A binder for this site on a bacterial DNA primase/polymerase bifunctional N-terminal domain-containing protein had to cover greasy and charged surface at once. Two helices displayed aliphatic and aromatic side chains among acids and bases, and a neighboring loop added an aspartate and exposed backbone.

The target sequence: MENIKVLEQLYRYIAHGYSLFPVHSVKDSKCTCANKDCKSIGKHSKTYNGLMNATNNIKTIKEMSNLWIDSNIGIATGRVSGIVVLDVDPRDDGDELLRVLTAQYQDLPRTVTALSGGGGLHYYFKYPESGIMSRNAFRSGLDFKSDDDWIIAPQSIHKSGQTYKWQEGFSPSDIPLALLPEWLHNLITS

The starting binder: MSAAERARERREILAALPRLARELRALLASGDTSPRTRRQIREVIITIMFLLEYLEDIADEERR

Predicted complex (target, then binder):
Amino acid sequence: MENIKVLEQLYRYIAHGYSLFPVHSVKDSKCTCANKDCKSIGKHSKTYNGLMNATNNIKTIKEMSNLWIDSNIGIATGRVSGIVVLDVDPRDDGDELLRVLTAQYQDLPRTVTALSGGGGLHYYFKYPESGIMSRNAFRSGLDFKSDDDWIIAPQSIHKSGQTYKWQEGFSPSDIPLALLPEWLHNLITS
Amino acid sequence: MSAAERARERREILAALPRLARELRALLASGDTSPRTRRQIREVIITIMFLLEYLEDIADEERR
Repeated sequence: MENIKVLEQLYRYIAHGYSLFPVHSVKDSKCTCANKDCKSIGKHSKTYNGLMNATNNIKTIKEMSNLWIDSNIGIATGRVSGIVVLDVDPRDDGDELLRVLTAQYQDLPRTVTALSGGGGLHYYFKYPESGIMSRNAFRSGLDFKSDDDWIIAPQSIHKSGQTYKWQEGFSPSDIPLALLPEWLHNLITS
Repeated sequence: MSAAERARERREILAALPRLARELRALLASGDTSPRTRRQIREVIITIMFLLEYLEDIADEERR
């Protein structure tokens, strides 16, 4: 029962072209890695080179089935999944800074959006044909995740105990990915 | 994989497929042809196809 529900969720993500890898989760406010001093609770790979071995192959997912039990879900960003993600952390005023940027340039288009378990937002966009690099902390509280990076996916558990969720009406099955706005593309590459 | 594990997985998949079929039927019965509904239909169909492929893999393992 639990195994098949996890598998179904993974297959629904793969249906959207996402490449996935298993991430440690959270149980009783502790990381499933069993390190009581873990600095990345629920936010690090279960396997060595997990991100580099992210997969959208259903047979590979089947072979890894035991690893997916009690796992958070990592989506490899960039060309491998066809997405880039603007990661907005309100604790470093990312939400306010984004509001300032959109007032200066233009609003973000409607797009696939997740609510992080920590109170932030993840905006997903199409990976541009020209390619683009990841750029973490390109502004305070604003990370841009593309090639060689990843984002934690909904149904994952945050260290606070809250679940990552798709914003209602903004899941991959609800709305298409928007194009990365030109102003944001230029800001990331400047 | 053991024979017991294969039997359990088969049962779980066979339980999931009717649920997915009901989801698909509800989407189709809505009469909605919007891009949103088409995306939802596509996701469900592909998920069903993946689970059927899993069943075939189980059957192949049993024949070996």

Every structure and every verdict on binding here was a computed prediction, with nothing measured.

The binder used two helices. The first lay near the target's Ile4, Glu8 and Arg12, while the second ran from the loop at Pro172 to Pro176, across Tyr11 and on to Lys62. Each design made paired replacements in the parent sequence, the best binder up to that point, so blame or credit could seldom be assigned to one residue.

The first design changed isoleucine 13 to methionine and glutamate 43 to histidine. Ile13 had rested on the target's Ile4, while Glu43 had formed a salt bridge with its Arg12 and a hydrogen bond with its His16. The pair was computed to be strongly unfavorable. No reliable binding mode emerged, perhaps because a mostly neutral histidine could not balance the arginine's charge.

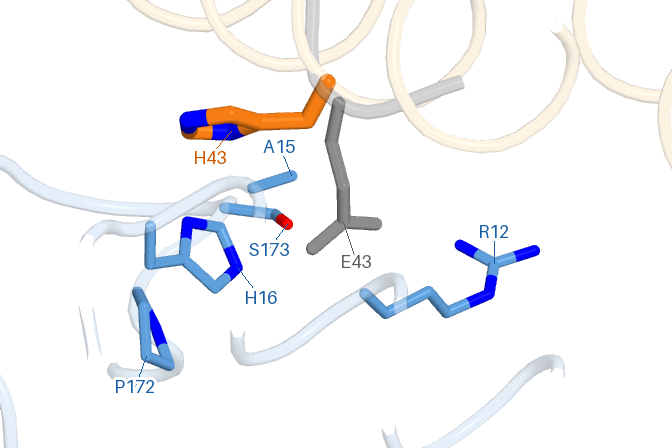
Glutamate 43 to histidine near target Arg12, His16 and Ser173, with the old side chain gray, the new one orange and target residues blue. Here and below, any dashes link polar atoms that lie close in one sampled model; only those that persist from model to model count as bonds in the text.

Next came arginine 42 to isoleucine and threonine 47 to phenylalanine. Arg42 had hydrogen-bonded to the backbone of target Ala15, and Thr47 had lain against target Arg12. This design was far inferior by the score. Phe47 reached the target's Leu7, Glu8 and Tyr11, but Ile42 found no lasting partner, and binder Arg39 left target Ile175 and Pro176. The bulky ring may have gained its contacts at the expense of the fit along the loop.

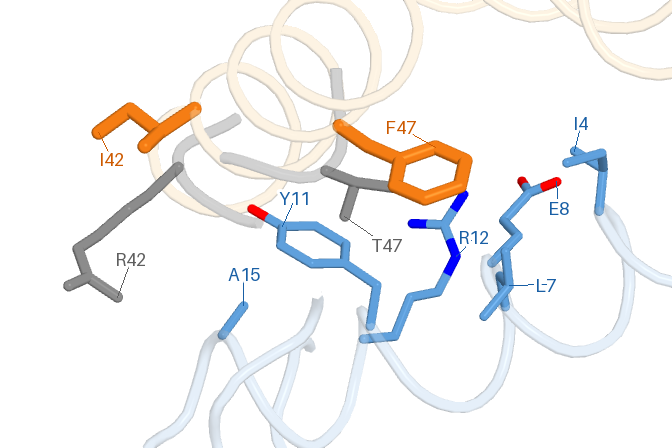
Threonine 47 to phenylalanine and arginine 42 to isoleucine, with target Glu8, Tyr11, Arg12 and Ala15.

Arginine 6 to leucine was paired with leucine 51 to phenylalanine. Arg6 had made no consistent contact, and Leu51 had touched only the target's Tyr11. The change was computed to be favorable, and this design became the parent sequence. Leu6 stayed off the interface, whereas Phe51 spread across target Ile4, Leu7, Glu8 and Tyr11. The broad ring probably covered a largely nonpolar patch that leucine had left partly open.

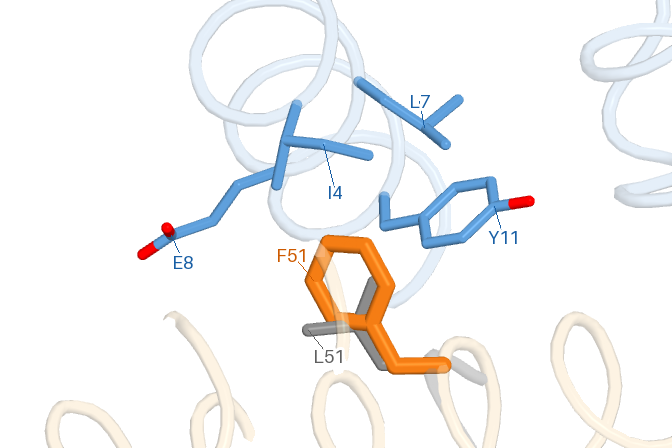
Leucine 51 to phenylalanine beside target Ile4, Leu7, Glu8 and Tyr11.

Another design took glutamate 12 to leucine and tyrosine 54 to lysine. Glu12 had leaned on the target's Met1 and Ile4, and Tyr54 on its Leu7, Tyr11 and Lys62. By the score, the result was markedly inferior. Leu12 retained only Ile4, and Lys54 only Lys62. Trading an aromatic ring for a positive charge beside another lysine plausibly cost packing and added repulsion.

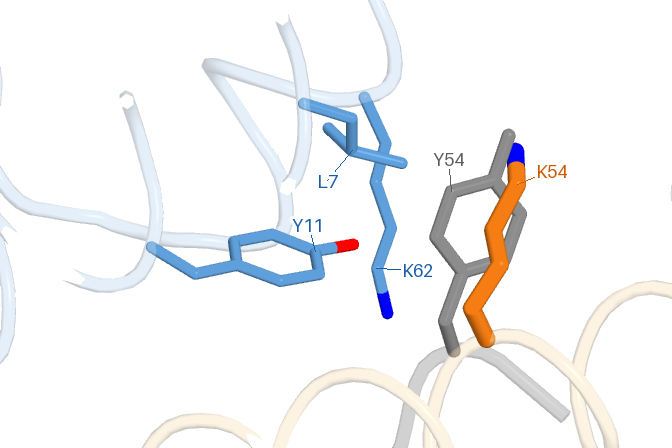
Tyrosine 54 to lysine among target Leu7, Tyr11 and Lys62.

On the first helix, arginine 19 to lysine accompanied glutamate 23 to arginine. The old residues had formed salt bridges with the target's Glu8 and Arg12, respectively. These replacements were computed to be unfavorable. Lys19 held no stable contact, and Arg23 sat near target Arg12, where turning an attraction into a repulsion was the likelier problem.

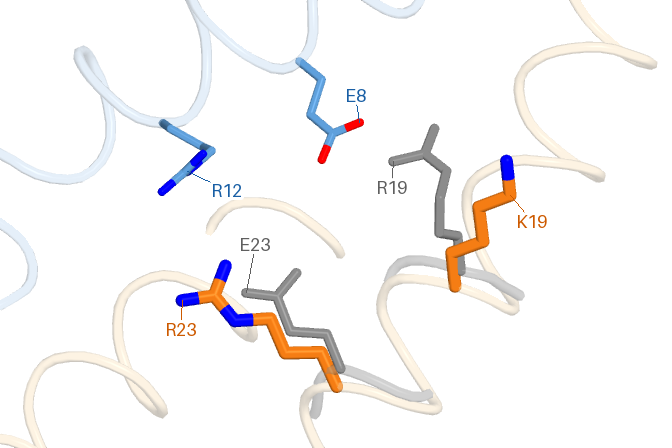
Glutamate 23 to arginine and arginine 19 to lysine, opposite target Glu8 and Arg12.

Arginine 39 to phenylalanine was tried with glutamate 53 to asparagine. Arg39 had lain along the target's Ser173, Ile175 and Pro176 and hydrogen-bonded to the backbone of Asp174, while Glu53 had touched target Ile58. The design proved much inferior by the score. Asn53 still met Ile58 and Phe39 still met Ile175 and Pro176, but the backbone bond vanished, as did the bond from binder Gln40 to Asp174. The loop seemed to need polar partners as well as cover.

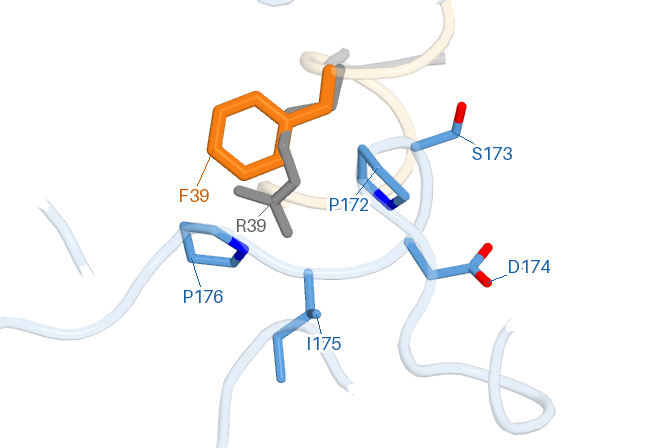
Arginine 39 to phenylalanine against the target loop from Pro172 to Pro176.

The following replacements were glutamate 23 to leucine and glutamine 40 to methionine. Glu23 had paired with target Arg12, and Gln40 had contacted target Ser173 and hydrogen-bonded to Asp174. Together they were computed to be highly unfavorable. Neither new side chain engaged the target consistently, and the binder shifted, presumably because polar anchors had been removed from both helices.

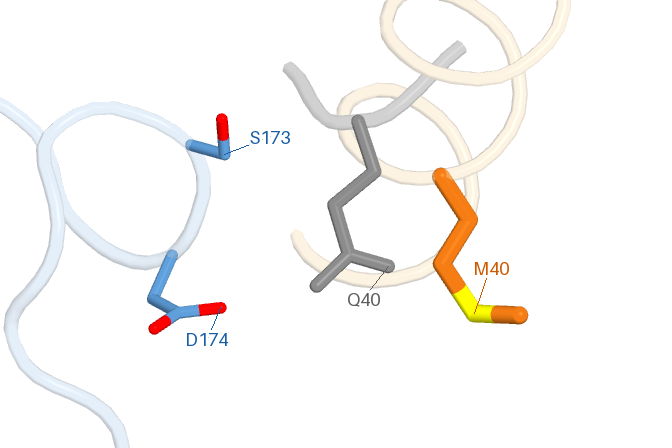
Glutamine 40 to methionine near target Ser173 and Asp174.

Arginine 36 to phenylalanine came with aspartate 57 to tryptophan. Arg36 had made a salt bridge to the target's Asp174, and Asp57 had rested against its Lys62. The score placed this design far below the parent sequence. Phe36 settled on target Ile175 and Pro176, and Trp57 stayed on Lys62. The added nonpolar contact apparently could not repay the loss of complementary charges.

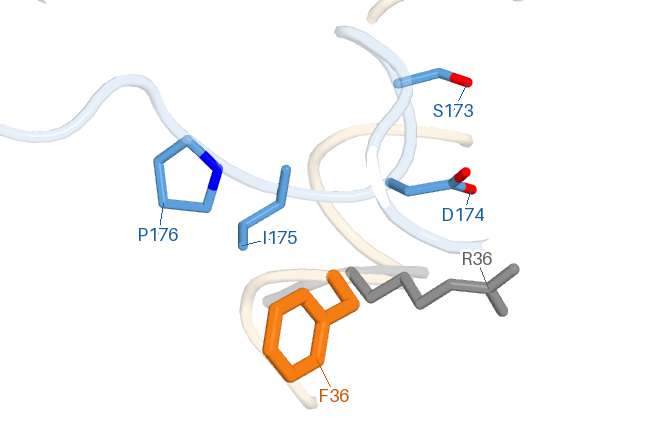
Arginine 36 to phenylalanine beside target Asp174, Ile175 and Pro176.

One design combined arginine 39 to glutamine with glutamate 43 to lysine, altering the residue that lay along the target loop and the one that paired with target Arg12. The computed effect was severely unfavorable. The binder could not be placed with confidence. A lysine facing Arg12 was a likely cause, although the shorter glutamine may also have served the loop poorly.

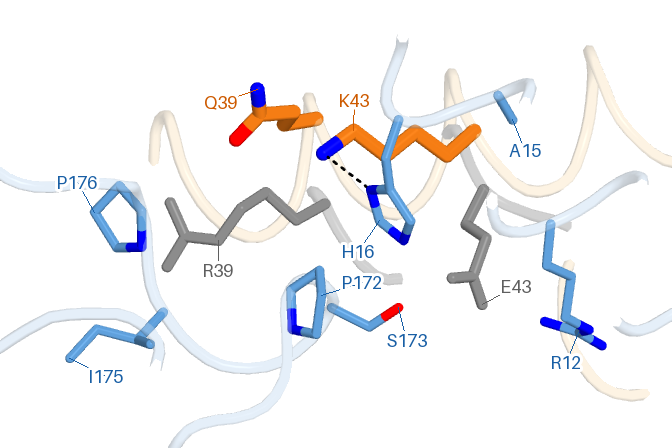
Glutamate 43 to lysine and arginine 39 to glutamine, with target Arg12, His16, Ser173 and Pro176.

Glutamate 43 to valine was then joined by phenylalanine 50 to methionine. Glu43 had engaged the target's Arg12 and His16, and Phe50 had sat on its Tyr11, Ile14 and Ile58. This design was greatly inferior by the score. Met50 kept the same neighbors, and Val43 touched Arg12, Ala15 and His16 without forming a salt bridge. Contact alone seemed a poor substitute for the charge at 43, the rigid ring at 50, or both.

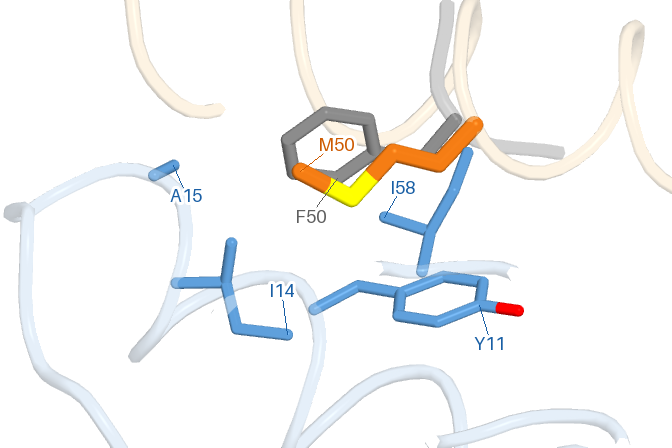
Phenylalanine 50 to methionine among target Tyr11, Ile14, Ala15 and Ile58.

Leucine 20 to histidine and tyrosine 54 to proline followed. Leu20 had only grazed the target's Glu8 and Arg12, whereas Tyr54 had lain against its Leu7, Tyr11 and Lys62. The pair was computed to be very unfavorable. His20 hydrogen-bonded to Glu8 and Arg12, but Pro54 kept only Lys62, and binder Phe51 lost target Leu7. Proline, lacking a backbone amide hydrogen, probably disturbed the second helix.

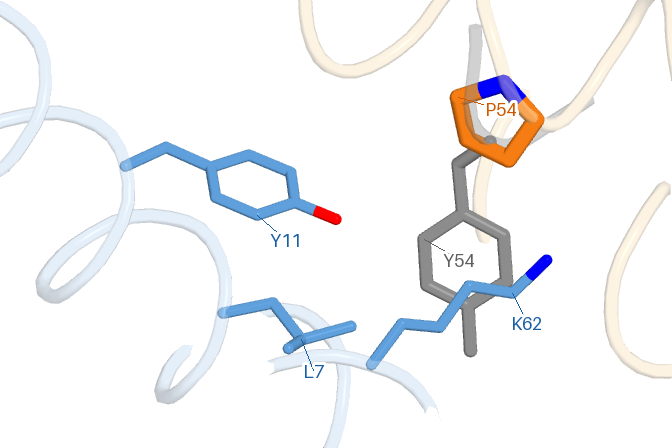
Tyrosine 54 to proline near target Leu7, Tyr11 and Lys62.

Phenylalanine 50 to arginine was coupled with isoleucine 58 to threonine. Phe50 had covered the target's Tyr11, Ile14 and Ile58, while the binder's own Ile58 had just brushed target Lys62. By the score, the design was inferior by a wide margin. The binder docked differently, with Arg50 touching only Tyr11 and Thr58 making no regular contact. A charged group was presumably hard to bury among those isoleucines.

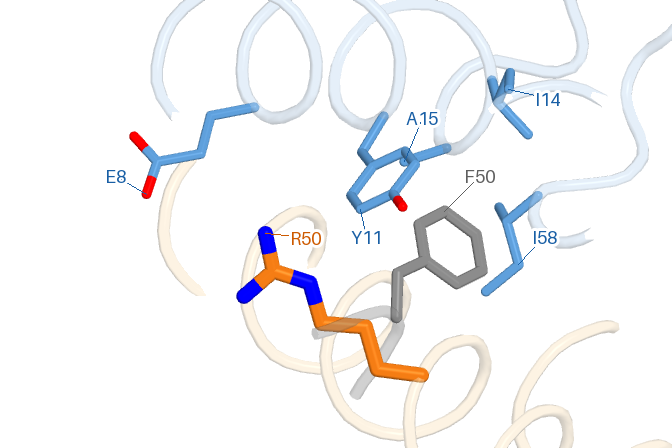
Phenylalanine 50 to arginine, with target Tyr11, Ile14 and Ile58.

Glutamate 43 to lysine returned, now with phenylalanine 50 to tryptophan, so that both the salt bridge to target Arg12 and the ring on target Tyr11 were altered. The combination was computed to be deeply unfavorable. No trustworthy complex was predicted. Since the other design containing Lys43 had behaved likewise, this said little about tryptophan itself.

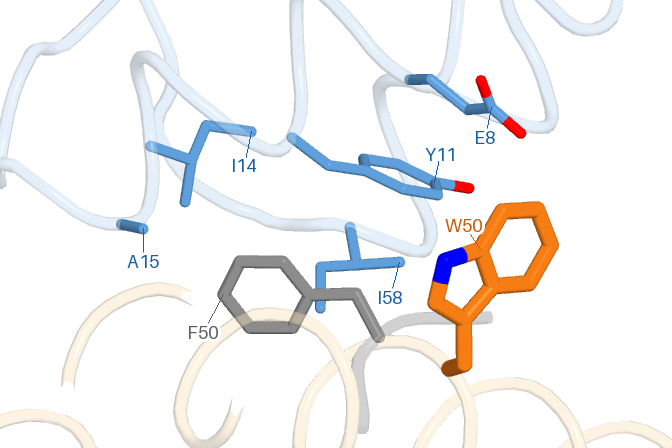
Phenylalanine 50 to tryptophan, with target Tyr11, Ile14 and Ile58.

Arginine 19 to glutamate was made alongside tyrosine 54 to histidine. Arg19 had paired with the target's Glu8, and Tyr54 had contacted its Leu7, Tyr11 and Lys62. The design was superior by the score and became the parent sequence. Glu19 had no fixed partner, so the old salt bridge was evidently dispensable. His54 stayed against Lys62 and gained a hydrogen bond to Tyr11, which may have outweighed the lost contact with Leu7.

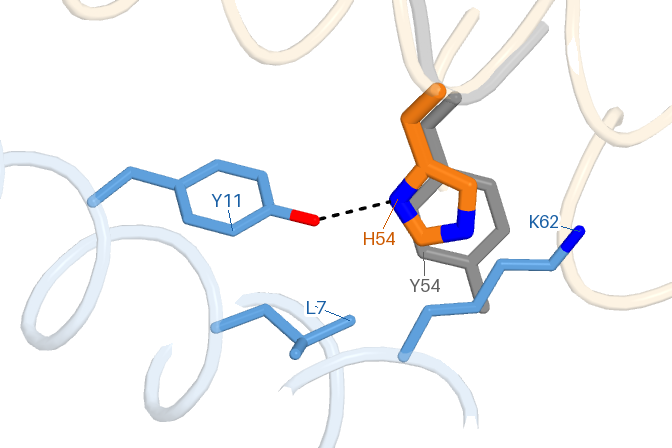
Tyrosine 54 to histidine beside target Leu7, Tyr11 and Lys62.

Alanine 15 to valine was combined with glutamate 43 to proline. The binder's Ala15 had been clear of the interface, while Glu43 had bonded to target Arg12 and His16. The computed result was strongly unfavorable. Val15 remained uninvolved, and Pro43 touched only His16. The salt bridge was gone once more, and proline probably strained the helix as well.

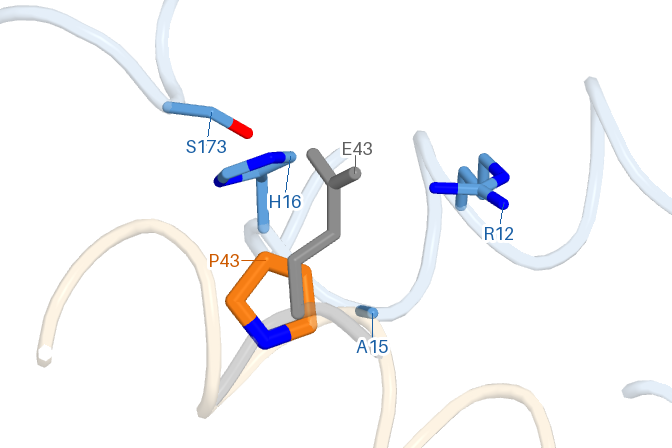
Glutamate 43 to proline near target Arg12, Ala15 and His16.

Proline 18 to glycine went with histidine 54 to aspartate. Pro18 had made no persistent contact, and His54 had hydrogen-bonded to target Tyr11 while touching target Lys62. This change was computed to be favorable and was carried forward as the parent sequence. Asp54 kept the hydrogen bond and lay against both residues, and binder Glu9 replaced binder Glu61 as the salt-bridge partner of Lys62. A negative charge plausibly suited that lysine, though Gly18, still away from the target, might have helped through the fold.

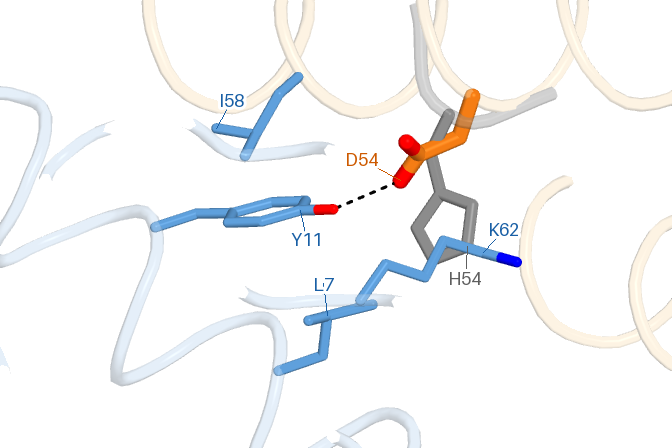
Histidine 54 to aspartate, with target Tyr11, Ile58 and Lys62.

A further design changed glutamate 12 to arginine and phenylalanine 51 to leucine. Glu12 had touched the target's Met1 and Ile4, and Phe51 its Ile4, Leu7, Glu8 and Tyr11. It was inferior by the score. The new arginine kept only Ile4, and Leu51 only Tyr11. This supported the earlier reading of Phe51, although the charge reversal could have shared the cost.

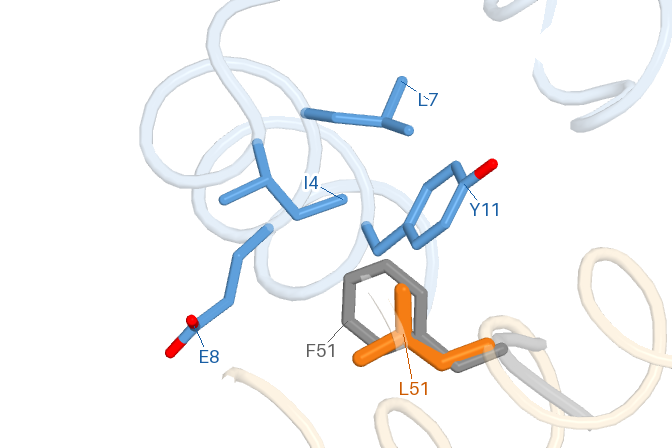
Phenylalanine 51 to leucine beside target Ile4, Leu7, Glu8 and Tyr11.

Arginine 39 to glutamate was tested with phenylalanine 51 to tyrosine. Arg39 had held the target loop, including the Asp174 backbone, and Phe51 had covered the patch around target Leu7. The replacements were computed to be unfavorable. Glu39 hydrogen-bonded to target His16 and retained only Ser173 of the loop, while Tyr51 hydrogen-bonded to target Glu8 but lost Leu7. The new bonds apparently did not make up for the surrendered contacts.

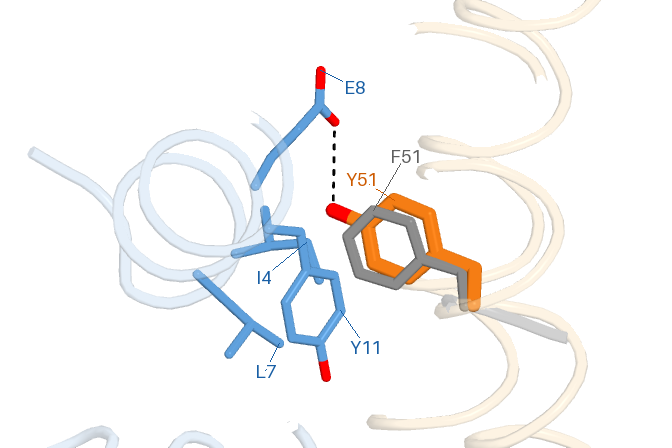
Phenylalanine 51 to tyrosine beside target Ile4, Leu7, Glu8 and Tyr11.

The best design overall therefore carried Leu6, Gly18, Glu19, Phe51 and Asp54. It was far superior to the starting binder by the score, and in its confidently predicted interface Glu19 formed a salt bridge with target Lys5.

Its sequence: MSAAELARERREILAALGELARELRALLASGDTSPRTRRQIREVIITIMFFLEDLEDIADEERR

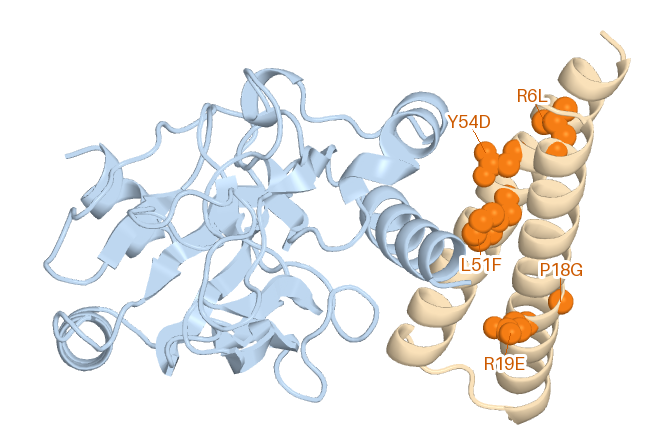
The final complex, with the target pale blue, the binder pale orange and the side chains that differ from the start as orange spheres.

The predictions favored a nonpolar center flanked by matched polar groups. At the center, the target preferred phenylalanines at binder positions 50 and 51, covering its Ile4, Leu7, Tyr11, Ile14 and Ile58. Its Arg12 called for glutamates at 43 and 23, and the loop around its Asp174 for Arg36, Arg39 and Gln40. Position 54 did best with a compact hydrogen-bonding partner for target Tyr11, particularly aspartate. With the caution that all replacements came in pairs, the predictions argued against positive charge facing target Arg12 or Lys62, charge at 50, proline within the second helix, and exchanging the loop's polar partners for greasy side chains.